A tyrosine sits on an exposed helix of the archaeal cell division protein SepF, beside a strip of hydrophobic side chains running between that helix and the neighbouring strands. This surface is the target of a 94-residue helical minibinder.

Target sequence: MQKESEKTIYLKAYPIKSYEEVKKVKDDVQAGNIVIIRFTPLVKKSLDELSKSVEELYKFVMSTGGDIARLGEDRIVITPPGIRIYREGGLKY

Starting binder: NSVAEFSWNLIFIVEIIVAYKDVDEMKDLIKQLVNIIDKALKDKKRFTKDEAKDIKEIKKLLKKIAKIDDVDEIRKRLKKVREKLKEILRKALQ

Modelled complex:
């Protein structure tokens, strides 16, 4: 009880410029934080690299029980277990 | 499982392409998306026969869209592809 009330959950927002940065995203979410990434630099660099990054993050979320969704035109939000992303109409994407 | 993560990925990329306003950029991205699908279909263990049939249909539609020279028509057809992908994803998550 006391441990949970003392833990700070951060909302972290930053760009993703390469596939290699997916590890940092996964580490941040594994630590219990909500991460918002801006993926525009990856689209400009390589659609294939973006595709690999997104697929890996989706797979990560499915394995951890977290959630993942597009946020606006250029961002993705990734959450740890216990934090769900609300979708109007009950759609799960 | 595997088709679910792939379908989600395709929806995500289609939604990116839909937001573009330059026809040549859209067509180039669609061609790159077709290549991503081709690579996925070469992995014979990734999809069941029925799943692969669905993904091949998506590829066929995208190849036709890549030949269109009108942004609004490309966007309209990409939105229909997105709806087909949503159905594939919904089925995979049941």
């Amino acid at each position: 009880m006391q441990k949970e009330s003392e833990k700070t959950i951060y909302l972290k927002a930053y760009p993703i410029k390469s596939y290699e940065e997916v590890k940092k995203v996964k580490d941040d979410v594994q630590a219990g934080n909500i991460v918002i990434i801006r993926f525009t630099p990856l689209v400009k660099k390589s659609l294939d690299e973006l595709s690999k990054s997104v697929e890996e993050l989706y797979k990560f979320v499915m394995s951890t029980g977290g959630d993942i969704a597009r946020l606006g035109e250029d961002r993705i939000v990734i959450t740890p277990p216990g934090i769900r992303i609300y979708r109007e109409g009950g759609l799960k994407y | 499982n595997s088709v679910a993560e792939f379908s989600w990925n395709l929806i995500f990329i289609v939604e990116i392409i839909v937001a573009y306003k330059d026809v040549d950029e859209m067509k180039d991205l669609i061609k790159q998306l077709v290549n991503i699908i081709d690579k996925a279909l070469k992995d014979k263990k990734r999809f069941t026969k029925d799943e692969a049939k669905d993904i091949k249909e998506i590829k066929k539609l995208l190849k036709k869209i890549a030949k269109i020279d009108d942004v609004d028509e490309i966007r309209k057809r990409l939105k229909k592809v997105r709806e087909k992908l949503k159905e594939i994803l919904r089925k995979a998550l049941q």

All structures and binding effects here are computed rather than measured.

At the start, the binder's helix 1 lays Trp8 against that tyrosine, the target's Tyr58, with the binder's Phe12, Ile13 and Ile16 following along the strip. Helix 2 covers the target's Leu47 and Asp48, and helix 4 reaches its terminal Tyr93.

How does the starting binder fare with W8V+N9Y+K86L?

Result: The predicted effect is strongly negative, and the binder can no longer be placed reliably. Its Trp8 normally lies against the target's Val54, Tyr58, Ile68 and Tyr93, while its Asn9 hydrogen-bonds to target Ser51 and its Lys86 meets target Tyr93. Losing the large ring is a plausible cause, though the mutations cannot be separated.

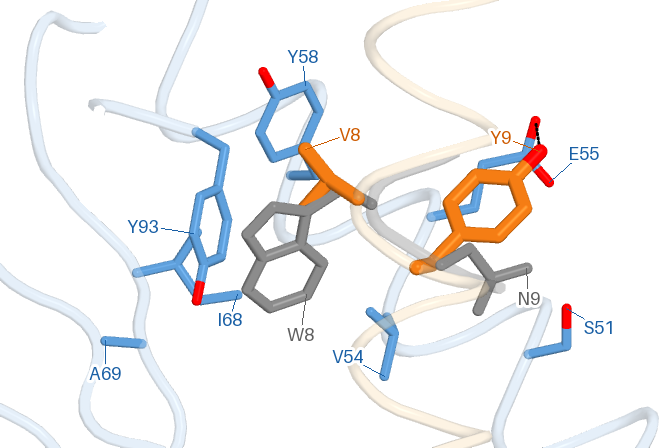
W8V and N9Y near the target's Ser51, Val54 and Tyr58, with old side chains gray, new ones orange and target residues blue. Dashes in these pictures mark polar contacts in a single prediction; the text goes by what most predictions agree on, which may be fewer bonds.

What does F6L+L89Y do to the starting binder?

Result: Its predicted effect is positive, making this the best design so far. On helix 4, Tyr89 keeps leucine's contact with target Tyr93 and adds packing and a hydrogen bond with target Tyr58. The binder's Asn9 and Arg90 also gain hydrogen bonds, to the target's Ser51 backbone and Tyr93 respectively. Position 6 only grazes target Glu55 either way, so the tyrosine seems the likelier contributor.

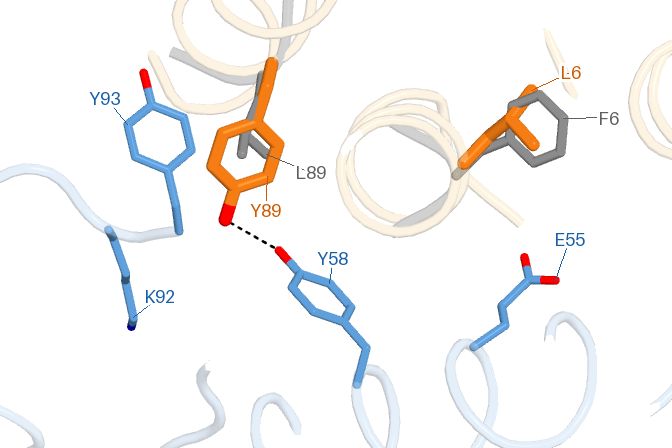
L89Y and F6L with the target's Glu55, Tyr58 and Tyr93.

With those mutations kept, what follows from Y20Q+I36T?

Result: A large negative effect is predicted. Ile36 on helix 2 rests on the target's Leu47, Asp48 and Ser51, whereas the smaller, polar threonine leaves Leu47 and hardly reaches the others. Loop position 20 also loses a faint contact with target Val43. The lost hydrophobic cover may explain the decline.

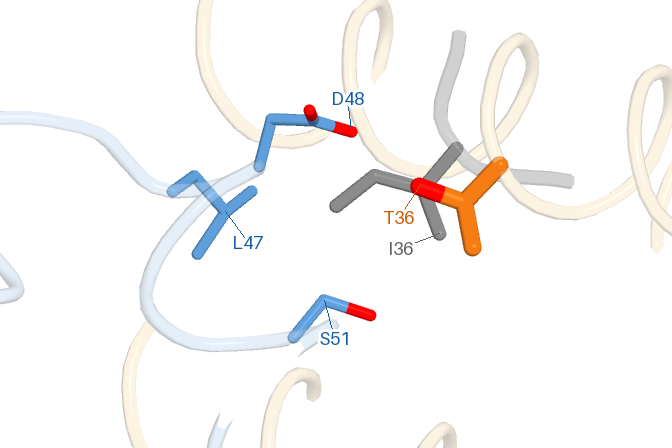
I36T beside the target's Leu47, Asp48 and Ser51.

How does I36D+Y89V compare with the best design so far?

Result: The predicted effect is strongly negative, with no dependable binding arrangement. Aspartate would replace a hydrophobic contact with a negative charge near target Asp48, and valine cannot make tyrosine's hydrogen bond to target Tyr58. Either could be responsible.

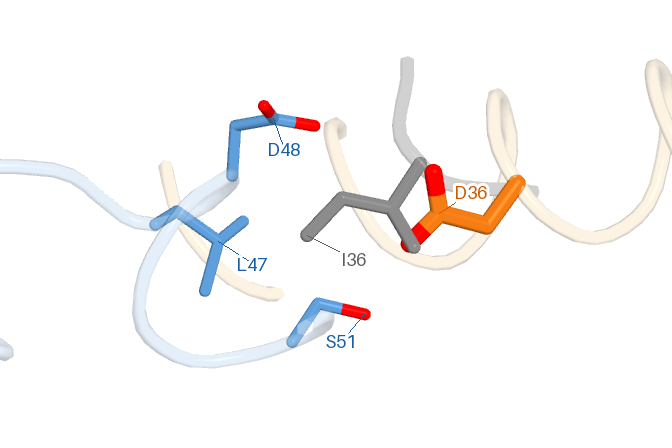
I36D with the target's Leu47, Asp48 and Ser51.

What about I11T+K39I?

Result: Here the predicted effect is negative. Binder position 11 still touches target Tyr93 as threonine, but isoleucine at 39 removes helix 2's salt bridge with target Asp48. That charge pair may matter, although the hydrogen bond from binder Arg90 to target Tyr93 disappears too.

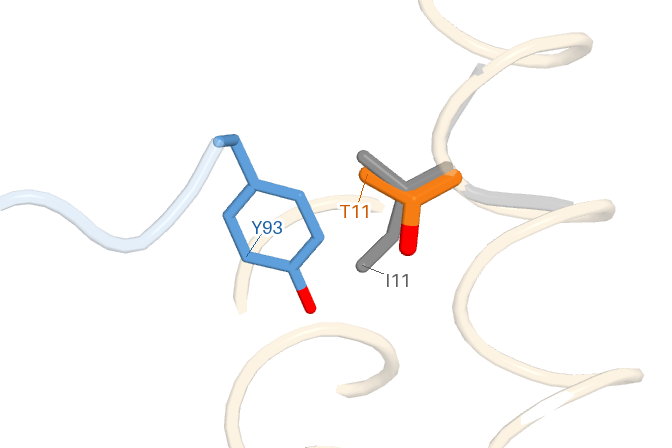
I11T next to the target's Tyr93.

What happens with F12W+R90L+L93I?

Result: The effect on predicted binding is strongly negative. The binder's Phe12 nestles among the target's Phe39, Leu50, Val54, Arg70 and Ile76. Tryptophan, though larger, loses Leu50 and Val54, suggesting a poorer fit. On helix 4, Leu90 gives up the hydrogen bond to target Tyr93, while position 93 stays marginal.

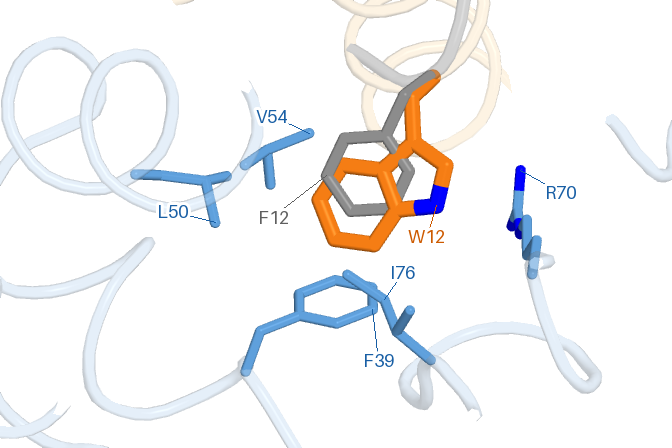
F12W among the target's Phe39, Leu50, Val54, Arg70 and Ile76.

How does the binder respond to W8K+L33I?

Result: A strongly negative effect is computed. Of the target residues around binder Trp8, lysine retains only Tyr58, and binder Glu5 slips off the target's Tyr58 and Lys59. Position 33 merely brushes target Leu47 in both forms. A flexible, charged chain is probably a poor substitute for a broad ring on this hydrophobic patch.

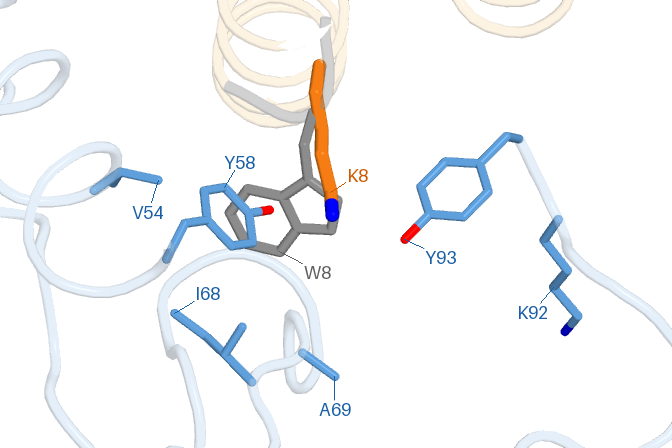
W8K with the target's Val54, Tyr58, Ile68 and Tyr93.

What does N1S+N9A+A19S bring?

Result: The predicted effect is positive, and all three mutations are carried forward. On helix 1, Ala9 trades asparagine's hydrogen bonds to target Ser51 for contact with target Val54, and Ser19 newly reaches target Glu73. Position 1 makes no lasting contact. A methyl group may suit the hydrophobic Val54, but its share of the gain is not isolated.

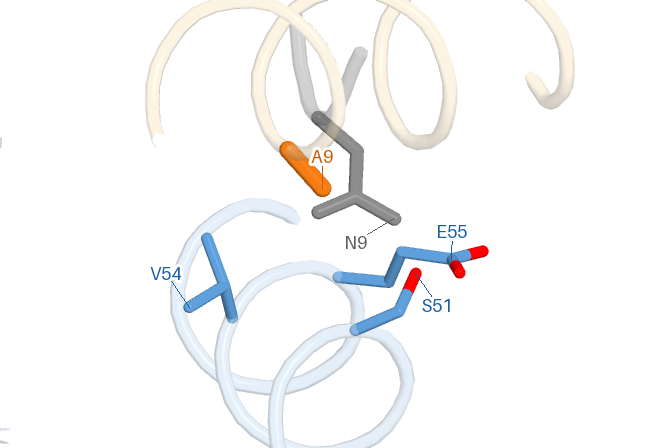
N9A facing the target's Ser51, Val54 and Glu55.

On that background, how does E15N+I36V fare?

Result: This pair has a positive predicted effect and gives the new best design so far. The binder's Asn15 still lies against target Arg70, without glutamate's salt bridge. Its Val36, branched and hydrophobic like isoleucine, keeps the target's Leu47, Asp48 and Ser51. These contacts do not explain the improvement.

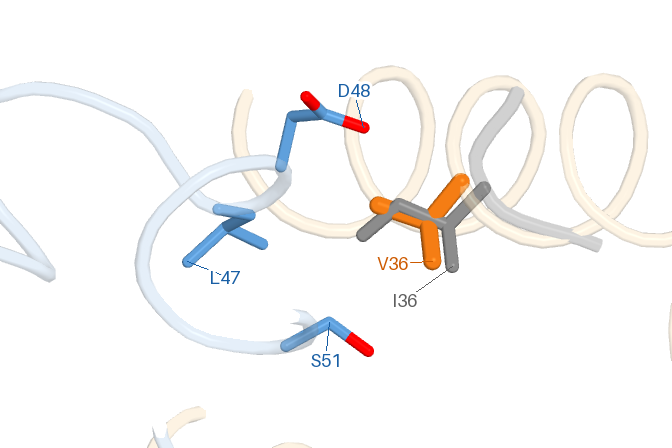
I36V against the target's Leu47, Asp48 and Ser51.

What if I13V+N15K+V36R is added?

Result: The predicted effect is strongly negative, and the binder sits differently. Its position 13 loses the target's Leu47, Leu50 and Ser51, and its Arg36 leaves the Leu47 patch. Its Lys15 moves from target Arg70 to the target's Tyr58 and Lys92 backbone, near the like charge of target Arg87. Lost packing and added positive charge may both disfavor the earlier arrangement.

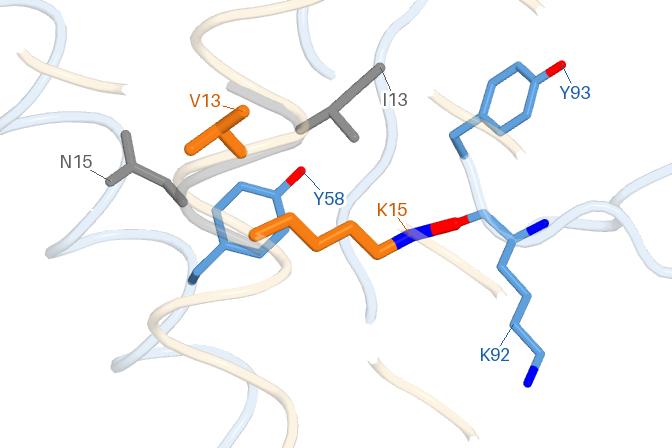
N15K and I13V, with the old binder laid onto the new pose, and the target's Tyr58, Lys92 and Tyr93.

How does E5Y+Y89L affect the best design so far?

Result: The predicted effect is about neutral, and neither mutation is kept. The binder's Tyr5 holds the target's Tyr58 and Lys59 and adds its Glu55, while binder Leu89 loses both packing and hydrogen bonding with Tyr58. A gain may offset a loss, or both may be small.

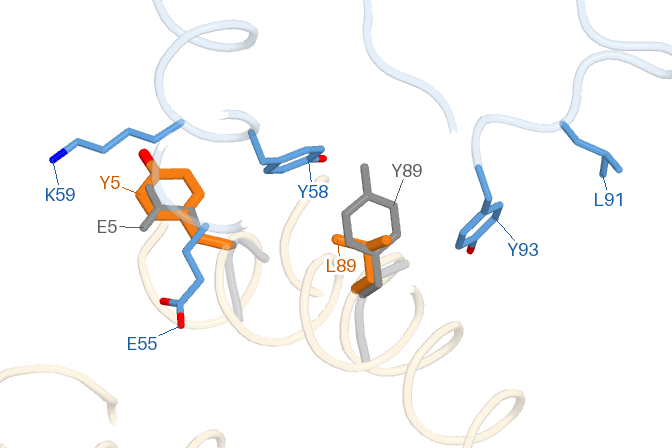
E5Y and Y89L around the target's Glu55, Tyr58, Lys59 and Tyr93.

What comes of N15G+I65T?

Result: Essentially no change is predicted, so the design is set aside. The binder's Gly15 swaps packing on target Arg70 for a backbone hydrogen bond to it, and position 65 on helix 3 is outside the interface. A side chain at 15 appears dispensable.

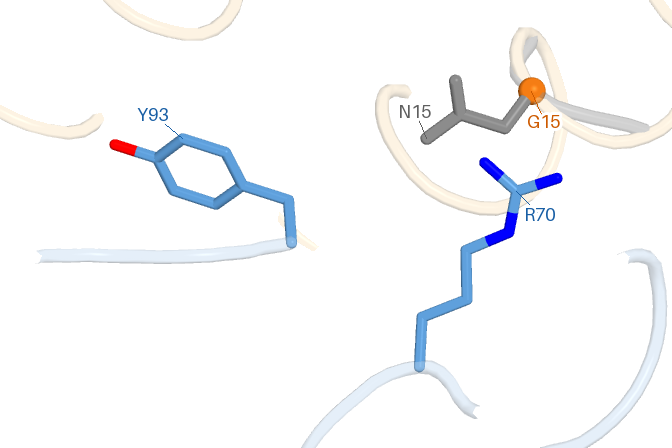
N15G with the target's Arg70 and Tyr93.

What is the effect of A4V+F12Y?

Result: It is predicted to be negative. The binder's Val4 gains contact with target Tyr58, and its Tyr12 hydrogen-bonds to the backbone of the target's Asp74 and Arg75. Meanwhile, binder Ile16 loses target Asp74 and binder Glu5 loses target Lys59. Fitting a hydroxyl into a largely hydrophobic pocket may cost more than the new bonds return.

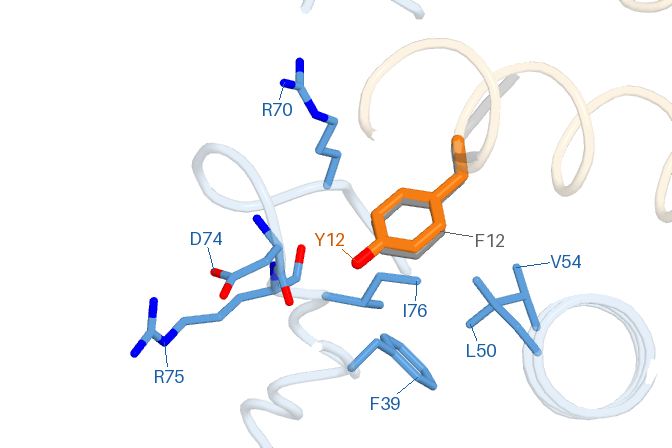
F12Y among the target's Phe39, Val54, Asp74, Arg75 and Ile76.

And A9I+F12Y?

Result: The predicted effect is strongly negative. The binder's Tyr12 again bonds to the backbone of target Asp74, and its Ile9 spreads over the target's Ser51, Val54 and Glu55. However, binder Ile13 loses target Ser51, and binder Tyr89 no longer packs against target Tyr58. Since this fares worse than the other tyrosine design, bulk at 9 may be wedging the surfaces apart.

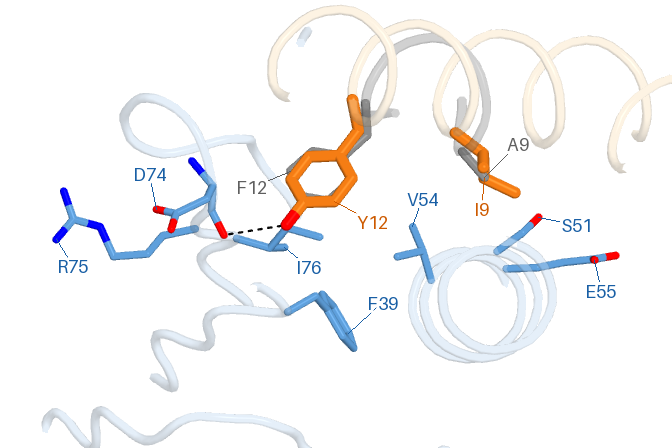
F12Y and A9I with the target's Phe39, Ser51, Val54 and Asp74.

How does W8F+Y20R turn out?

Result: The computed effect is roughly neutral, leaving the best design so far in place. The binder's Phe8 keeps the target's Val54, Tyr58 and Ile68, though not its Ala69 and Ile76, and loop residue Arg20 only skims the target. A smaller aromatic ring seems to cover the essential part of this patch.

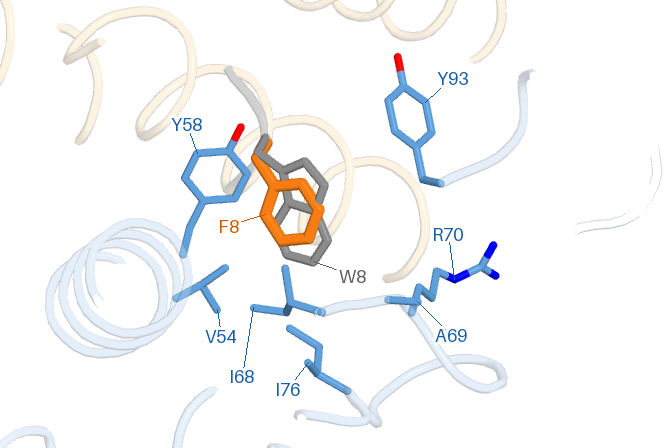
W8F over the target's Val54, Tyr58, Ile68, Ala69 and Ile76.

What does W8E+Y89L do?

Result: A large negative effect is predicted. The binder's Glu8 touches only target Tyr58, its Leu89 loses steady contact, and its Phe12 and Asn15 shed contacts as well. Because Y89L also appears in a neutral design, the likelier cause is a charge replacing the ring at 8.

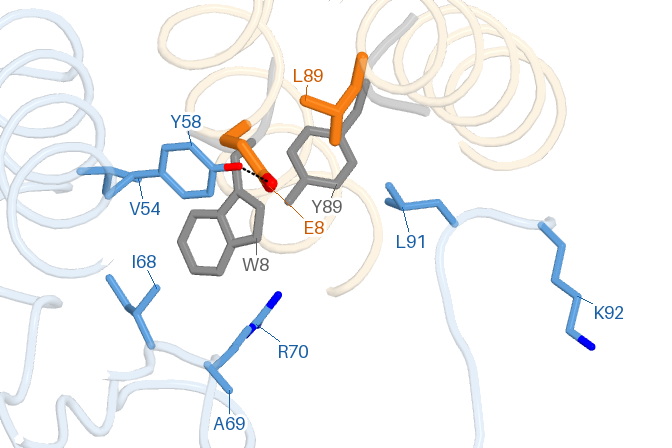
W8E and Y89L near the target's Val54, Tyr58 and Ile68.

Where does A9S+K31R+Y89L lead?

Result: Its predicted effect is close to neutral, and it is not carried forward. The binder's small Ser9 keeps target Val54 and hydrogen-bonds to target Ser51. Its Leu89 gives up the bond to target Tyr58, and position 31 stays off the interface. Serine appears tolerated at 9, perhaps compensating for the lost tyrosine.

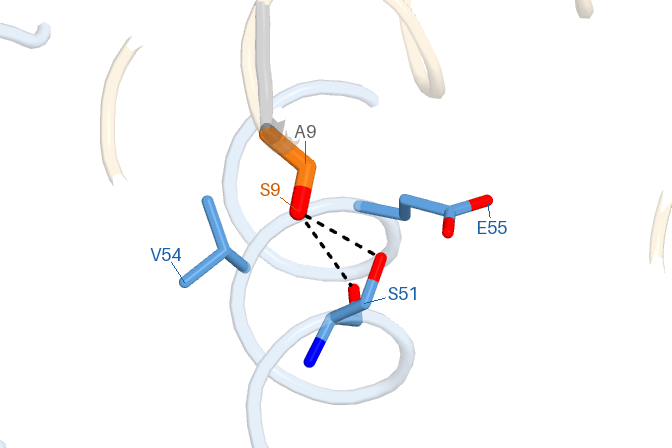
A9S beside the target's Ser51, Val54 and Glu55.

How does I13L+L33K+K86R fare?

Result: The predicted effect is strongly negative. The binder's Leu13 keeps the target's Leu47 and Leu50 but loses its Ser51, and the binder's Trp8 and Ala9 also lose contacts. Positions 33 and 86 meet the target much as before. Altered branching at 13 may shift helix 1, or lysine at 33 may disturb the binder's own packing; the contacts cannot decide.

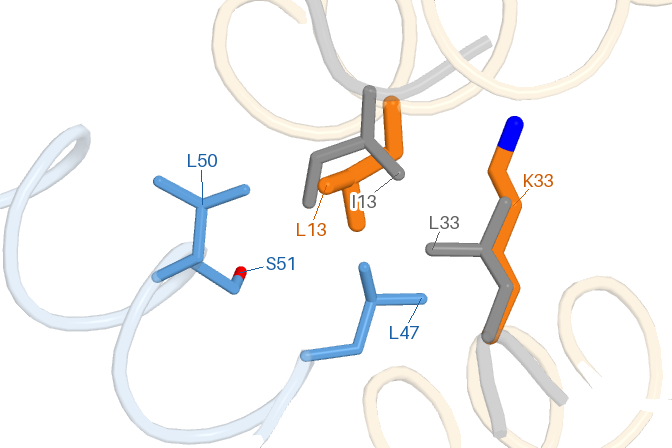
I13L and L33K with the target's Leu47, Leu50 and Ser51.

The best design overall carries N1S+F6L+N9A+E15N+A19S+I36V+L89Y. It is predicted to bind far better than the start, with a confidently modelled interface.

Final binder: SSVAELSWALIFIVNIIVSYKDVDEMKDLIKQLVNVIDKALKDKKRFTKDEAKDIKEIKKLLKKIAKIDDVDEIRKRLKKVREKLKEIYRKALQ

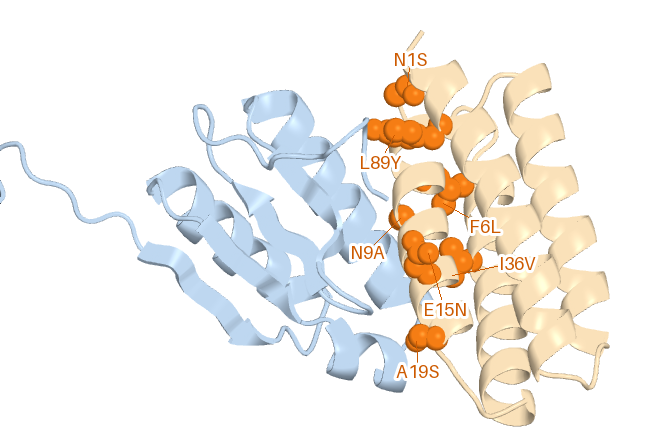
The final complex, with the target pale blue, the binder pale orange and side chains that differ from the start as orange spheres.

Against SepF, the predictions favor a hydrophobic face on binder helix 1. That means tryptophan or phenylalanine at 8 over the target's Val54, Tyr58 and Ile68, a small alanine or serine at 9, phenylalanine at 12 by the target's Phe39 and Ile76, and isoleucine at 13 against its Leu47 and Leu50. On helix 2, they favor valine or isoleucine at 36 and a lysine at 39 to pair with target Asp48. Tyrosine at 89 reaches target Tyr58, though leucine appears in comparable designs, and position 15 needs no salt bridge.

Since the mutations come in groups, the cautions are inferences. The predictions disfavor charge or loss of the ring at 8, bulk at 9, a larger or hydroxyl-bearing ring at 12, a reshaped side chain at 13, and polar or charged residues at 36. Close hydrophobic fit appears to count for more here than extra hydrogen bonds.